Designing a minibinder against copper resistance protein C

The target is copper resistance protein C from Escherichia coli: HPELKSSVPQADSAVAAPEKIQLNFSENLTVKFSGAKLTMTGMKGMSSHSPMPVAAKVAPGADPKSMVIIPREPLPAGTYRVDWRAVSSDTHPITGNYTFTVK

The starting design is an 88-residue helical minibinder: SRAERVRRIYERNRERIIAEIAREARAEGITNEETVREVATATAEDFLESIVAALEQGADEEEAREYFSGNPMLKRLFLMFLRLFRNQ

Modelled complex:
């Protein structure tokens, strides 16, 4: 089963706004059916707000075990959630999620 | 709004979109029909969510096309969807 091995930014980290988000998996991905989405879940200095989808391109990374999320616009300071789905050869899809913060 | 029109056209054609993805999943070697359905449904939802998010943030058609350039299945769905959009 594919597993998320690492990401940049890392889960639960606080970083300067990245130009891209990289997800590295344990197995080669079937690009056609694998994907990810980015949601802004909170803004600096506020109580909770409704999650807001972030427009982004999802593409294969340089390694066949990786994919990248490239936001359309620079990410404002806030909290973000990545939801991903990994499909490798003939196996059931595996899903997961994690968060990071943009300072 | 363009997002509302996109959602309407998607809903009218949802079965066709899912069937197209399911056919590709079988062509890629997925043999379990439950898995085919799961993959096809999830990919169709990714497609809709991506195009709606782009439009709600002000993307034009060319920018939306670029969002799918990294995924051959989504790119194919986008091209099919443009034909539907222009005819409806």
């Amino acid at each position: 089963h594919p597993e998320l091995k690492s990401s940049v930014p890392q889960a639960d980290s606080a970083v300067a706004a990245p130009e891209k988000i990289q997800l590295n998996f344990s197995e080669n991905l079937t690009v056609k059916f694998s994907g990810a989405k980015l949601t802004m879940t909170g803004m600096k200095g506020m109580s909770s707000h409704s999650p807001m989808p972030v427009a982004a391109k999802v593409a294969p990374g340089a390694d066949p075990k990786s994919m990248v999320i490239i936001p359309r616009e620079p990410l404002p300071a806030g909290t973000y959630r990545v939801d991903w789905r990994a499909v490798s050869s003939d196996t059931h899809p595996i899903t997961g999620n994690y968060t990071f913060t943009v300072k | 709004s363009r997002a509302e029109r996109v959602r309407r056209i998607y809903e009218r054609n949802r079965e066709r979109i899912i069937a197209e993805i399911a056919r590709e999943a079988r062509a890629e070697g997925i043999t379990n029909e439950e898995t085919v359905r799961e993959v096809a449904t999830a990919t169709a939802e990714d497609f809709l969510e991506s195009i709606v998010a782009a439009l709600e943030q002000g993307a034009d058609e060319e920018e939306a096309r670029e969002y799918f350039s990294g995924n051959p299945m989504l790119k194919r769905l986008f091209l099919m969807f443009l034909r539907l959009f222009r005819n409806q």

At one end of the site, target Lys32 and Phe33 project from a short helix. Binder Glu24 and Glu28 form salt bridges with the lysine, while binder Ile21, Ala25, Ile30, Val39 and Met73 gather around the aromatic ring. The binder's second helix runs past target His92, Pro93 and Arg85 to the stretch from Pro53 to Ala55, and its third helix meets target Lys57 and Arg72.

All structures here, and all judgments of whether a change helps, harms or preserves binding, are computed rather than measured. Each mutant is made from and compared with the working design, the best one so far.

Problem: What happens with Gly70Met, in the loop after the binder's third helix?

Solution: The mutant is predicted to bind far worse. Glycine lies at the edge of contact with target Val31 and Lys57 through Pro60, whereas methionine rests against Pro60. The loop may need glycine's small size or backbone freedom, and glycine stays.

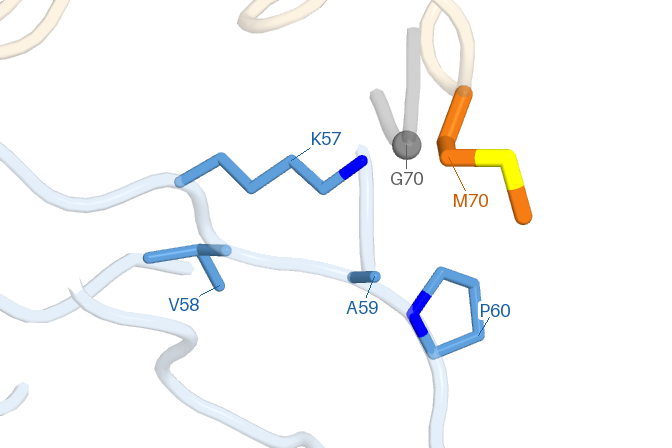
Gly70Met beside target Lys57 through Pro60, with the old residue gray, the new one orange and target residues blue. Each close-up shows one of several predicted models, with close polar atoms joined by dashes; the text counts only contacts that most of the models share.

Problem: How does Asn71Tyr, next along that loop, fare?

Solution: It is predicted to be tolerated, but brings no gain and is not kept. Asparagine hydrogen-bonds to the backbone of target Val31 and Lys32, while tyrosine only grazes Lys32. New hydrogen bonds from binder Thr31 and Asn32 to target Asp90 may compensate.

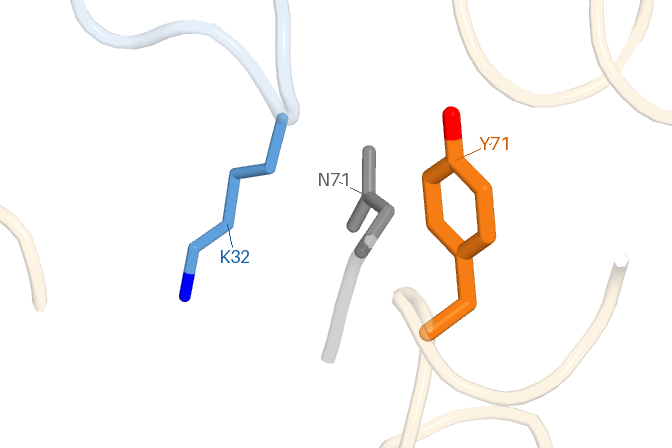
Asn71Tyr beside target Lys32, with the old binder laid onto the new pose.

Problem: What does Ile30Val do in the loop joining the binder's first two helices?

Solution: It brings a large predicted loss and is dropped. Isoleucine lies against target Phe33, but the shorter valine meets target Thr91 instead. Removing a single carbon apparently weakens the hydrophobic enclosure around the ring.

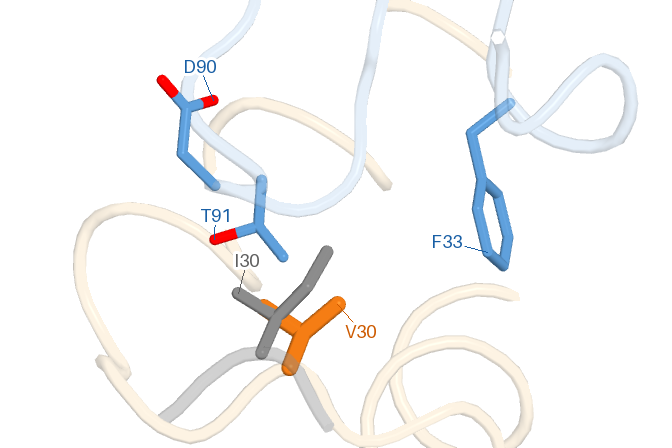
Ile30Val with target Phe33, Asp90 and Thr91.

Problem: What if Asn71Asp puts a negative charge in the loop after the binder's third helix?

Solution: The modelled interaction gets weaker, so asparagine remains. Aspartate gains a salt bridge with target Lys32 but loses the hydrogen bonds to the backbone of Val31 and Lys32. Its side chain lacks asparagine's hydrogen-bond donor, although tyrosine loses the same bonds without penalty, so this is probably only part of the explanation.

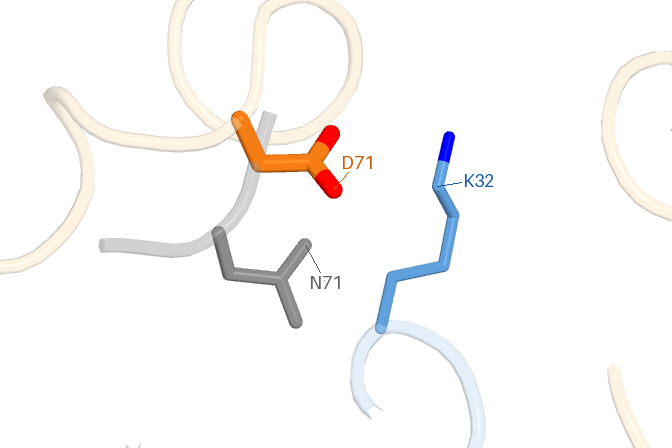
Asn71Asp beside target Lys32, with the old binder superimposed on the new pose.

Problem: What is the effect of Ile21Tyr, in the binder's first helix?

Solution: It is predicted to be damaging and is discarded. Either side chain touches target Phe33, but with tyrosine the binder shifts, and its Glu24 loses hold of target Lys32 and Phe33. The larger ring may crowd this cluster.

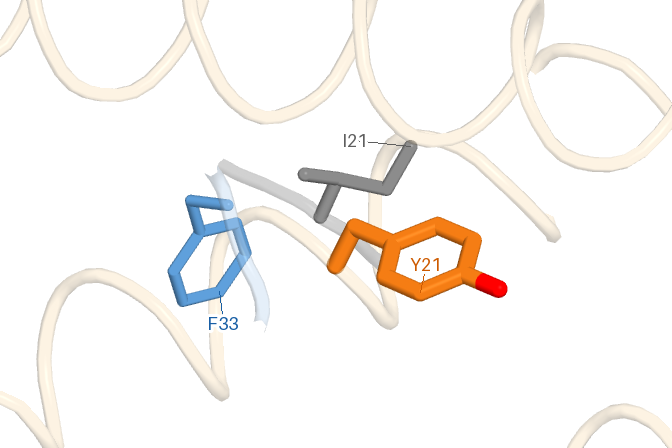
Ile21Tyr next to target Phe33.

Problem: How does Met73Leu, in the binder's fourth helix, compare?

Solution: This mutant is predicted to bind worse, and methionine stays. Both residues contact target Lys32 and Phe33, so the local contacts do not explain the result. Farther away, binder Tyr67 parts from target Arg72, which may contribute.

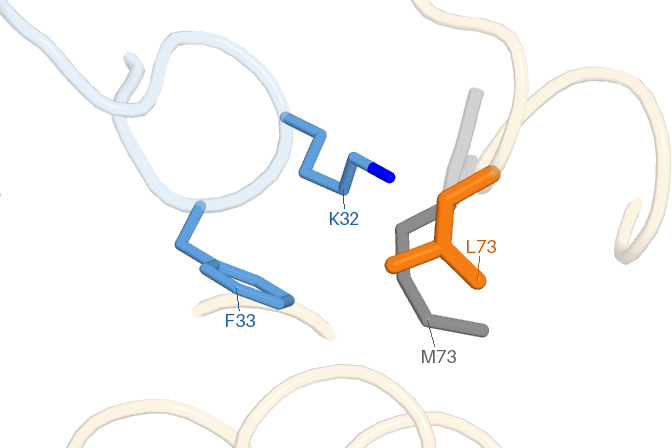
Met73Leu with target Lys32 and Phe33.

Problem: What follows from Glu66Gln, in the binder's third helix?

Solution: The modelled interaction gets much weaker, and the change is dropped. Glutamate forms a salt bridge with target Lys57, which neutral glutamine scarcely reaches. Since the two are similar in size, charge is the likely difference.

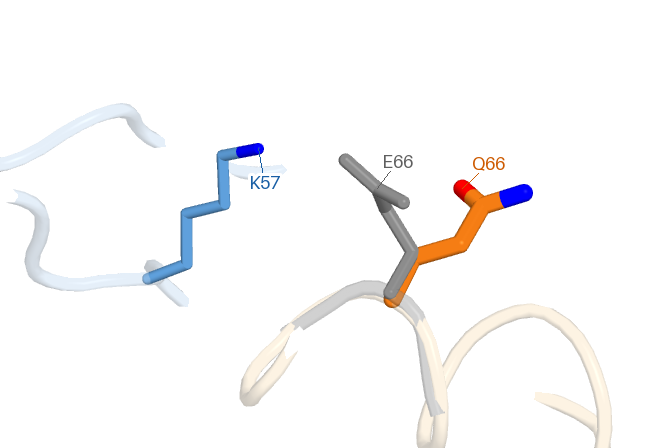
Glu66Gln beside target Lys57.

Problem: What about Ala59Ser, in the loop between the binder's second and third helices?

Solution: A large predicted loss rules it out. Alanine only brushes target Arg72, whereas serine hydrogen-bonds to it. Meanwhile, binder Tyr67 loses its hydrogen bond to that arginine, and binder Gln57 loses its bond to target Pro53. The new bond may come at the expense of a better arrangement.

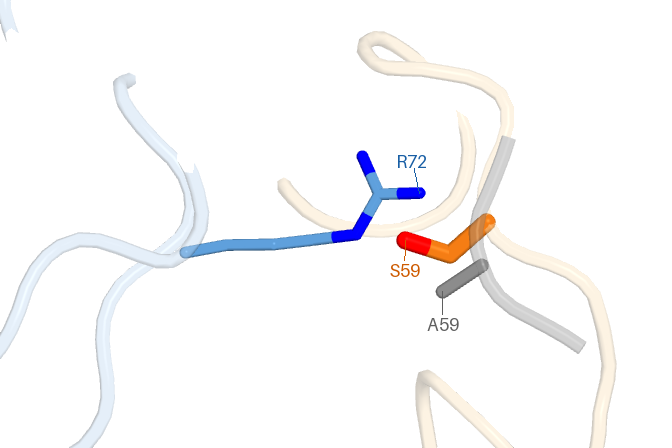
Ala59Ser next to target Arg72.

Problem: How does Thr43Val, in the binder's second helix, affect binding?

Solution: The mutant is predicted to bind better and becomes the working design. Threonine makes only glancing contact with target Lys32, Phe33 and Arg85, while valine settles against Phe33. Swapping a hydroxyl for a methyl preserves the branched shape and probably gives the ring a more suitable, nonpolar neighbor.

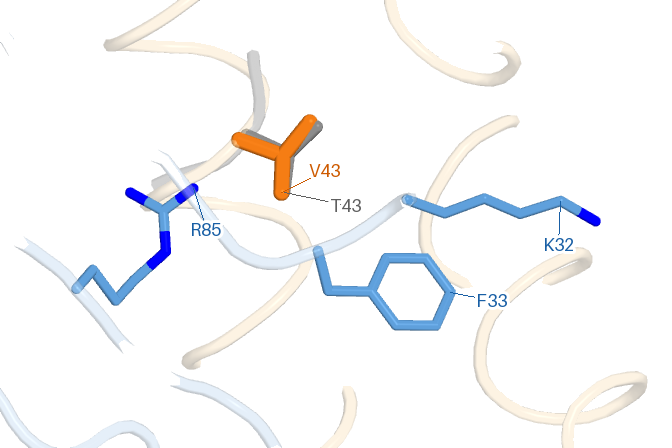
Thr43Val with target Lys32, Phe33 and Arg85.

Problem: With Val43 in place, what does Ala53Val do farther along the same binder helix?

Solution: Predicted binding is about the same, so the change is not adopted. Alanine skims target Pro53 through Ala55, and valine sits against Pro53 and Ala55. Losses elsewhere, including the hydrogen bond from binder Asn71 to target Val31, may offset the closer fit.

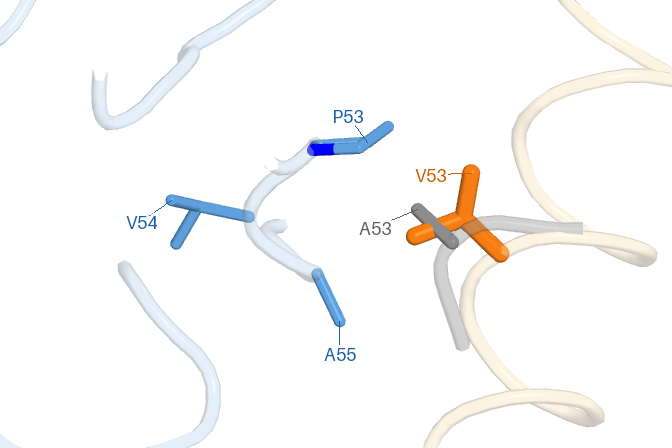
Ala53Val beside target Pro53, Val54 and Ala55.

Problem: What happens when Gly58Val, in the loop after the binder's second helix, comes together with Tyr67Leu in the third?

Solution: The pair gives a predicted gain, and both are carried forward. Valine leans on target Arg72, which glycine hardly reached. Leucine keeps tyrosine's contact with target Ala56 and trades Ala55 and Arg72 for Lys57. Aliphatic groups can lie along the carbon stems of arginine and lysine, which may help here, but neither change can be credited alone.

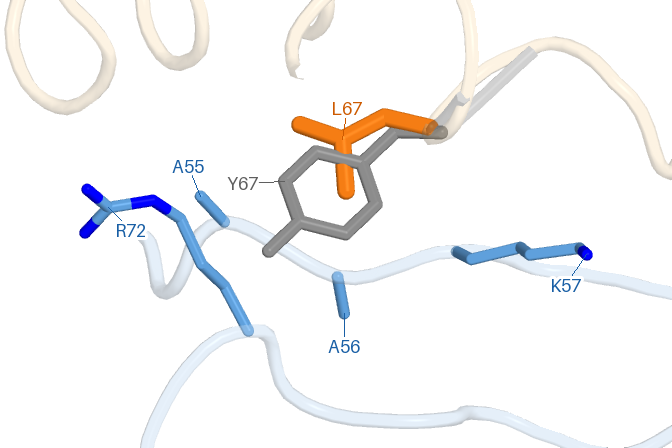
Tyr67Leu with target Ala55, Ala56, Lys57 and Arg72.

Problem: How does Thr35Ile, early in the binder's second helix, fare?

Solution: It is predicted to be tolerated, without benefit, and threonine stays. Isoleucine retains the contact with target His92 and adds Thr91. Elsewhere, binder Gln57 loses contacts with target Ala55 and Arg72, so the effects may cancel.

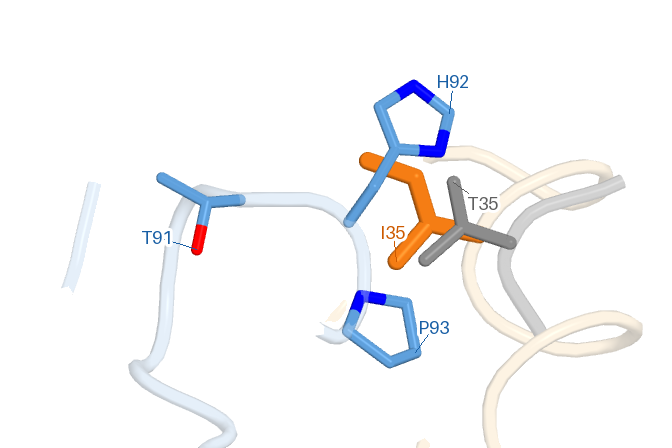
Thr35Ile beside target Thr91, His92 and Pro93.

Problem: What does Gln57Glu do at the other end of that helix?

Solution: There is a slight predicted loss, so glutamine remains. Glutamate still touches target Ala55, and its backbone still bonds to target Arg72, but the hydrogen bonds to the backbone of Pro53 and Ala55 disappear. The likely reason is that an amide can donate to backbone carbonyls and a carboxylate cannot.

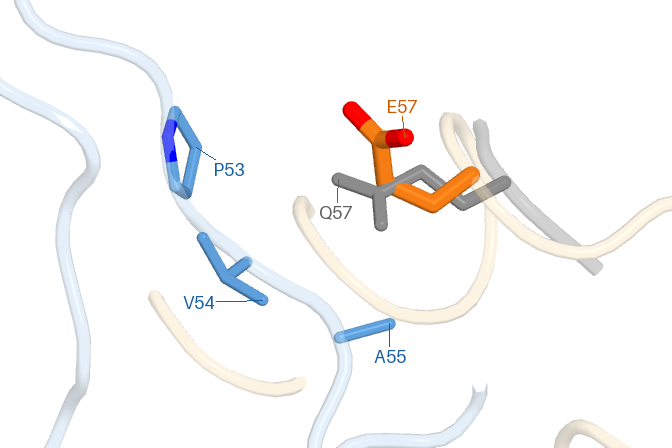
Gln57Glu with target Pro53, Val54 and Ala55.

Problem: What does Ala53Val do in the second helix now that the binder carries Val58 and Leu67?

Solution: It is predicted to be slightly advantageous and joins the working design. Alanine only grazes target Pro53, while valine fits against Pro53 and Ala55, this time with no contacts lost elsewhere. The value of a small change seems to depend on its neighbors.

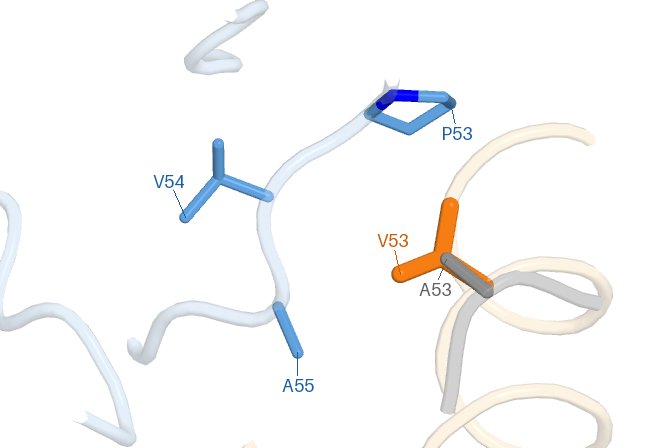
Ala53Val next to target Pro53, Val54 and Ala55.

Problem: What if Val53Ala and Leu67Tyr restore the starting residues in the binder's second and third helices?

Solution: The modelled interaction gets weaker, so valine and leucine stay. Alanine gives up valine's contacts with target Pro53 and Ala55. Tyrosine meets target Ala55, Ala56 and Arg72, where leucine met Ala56 and Lys57. Because binder position 53 alone made only a slight difference, leucine probably contributes too, though this mutant does not isolate it.

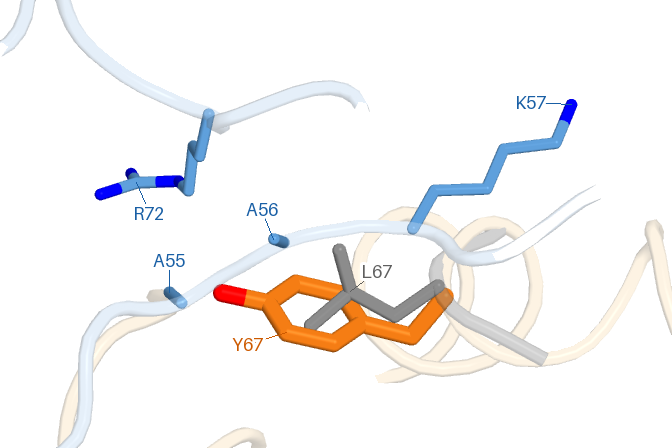
Leu67Tyr with target Ala55, Ala56, Lys57 and Arg72.

Problem: What is the effect of Arg65Ala, in the binder's third helix?

Solution: The mutant is predicted to bind better and is kept. Neither residue has a lasting contact with the target, so the effect appears indirect. Binder Asp46 gains a salt bridge with target Lys37, and binder Leu67 reaches target Ala55 and Arg72, while some contacts with target Val31 and Lys32 disappear. Removing a positive charge may suit a site rich in lysine and arginine.

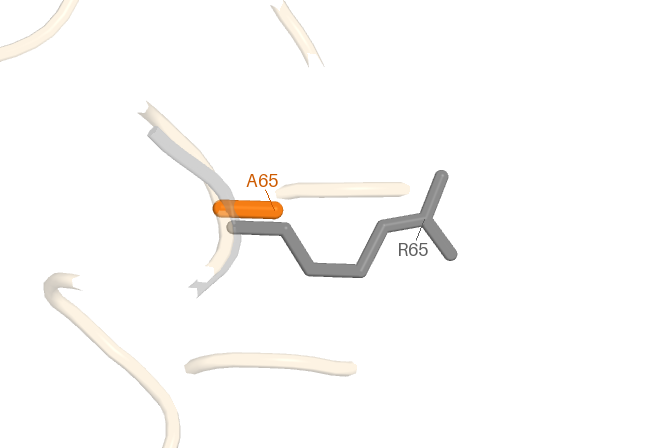
Arg65Ala, with no target residue close enough to be drawn.

The best design overall combines Thr43Val, Ala53Val, Gly58Val, Arg65Ala and Tyr67Leu. It is predicted to bind far better than the start, and its interface is modelled with confidence.

Its sequence is: SRAERVRRIYERNRERIIAEIAREARAEGITNEETVREVATAVAEDFLESIVVALEQVADEEEAAELFSGNPMLKRLFLMFLRLFRNQ

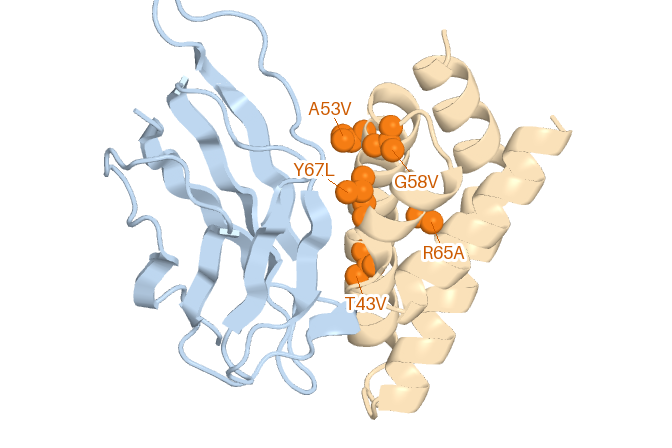
The final complex, with the target pale blue, the binder pale orange and side chains that differ from the start as orange spheres.

The predictions favor a close, nonpolar enclosure for target Phe33, built from binder Ile21, Ala25, Ile30, Val39, Val43 and Met73. Shape appears to matter as much as hydrophobicity, since tyrosine at 21, valine at 30 and leucine at 73 all bring predicted losses. Across target Pro53, Ala55, Ala56 and Arg72, they favor branched aliphatic side chains: binder Val53, along with Val58 and Leu67 as a pair.

Around these patches, the favored design offers acids to the target's basic residues: Glu24 and Glu28 to target Lys32, Asp46 to target Lys37 and Arg85, and Glu63 to target Arg72. Amides at binder positions 57 and 71 bond to the target's backbone and are preferred over the matching acids, and alanine is preferred over arginine at binder position 65. Judging from the starting design, the predictions also favor keeping binder Glu66 charged and avoiding serine at 59 and methionine at 70.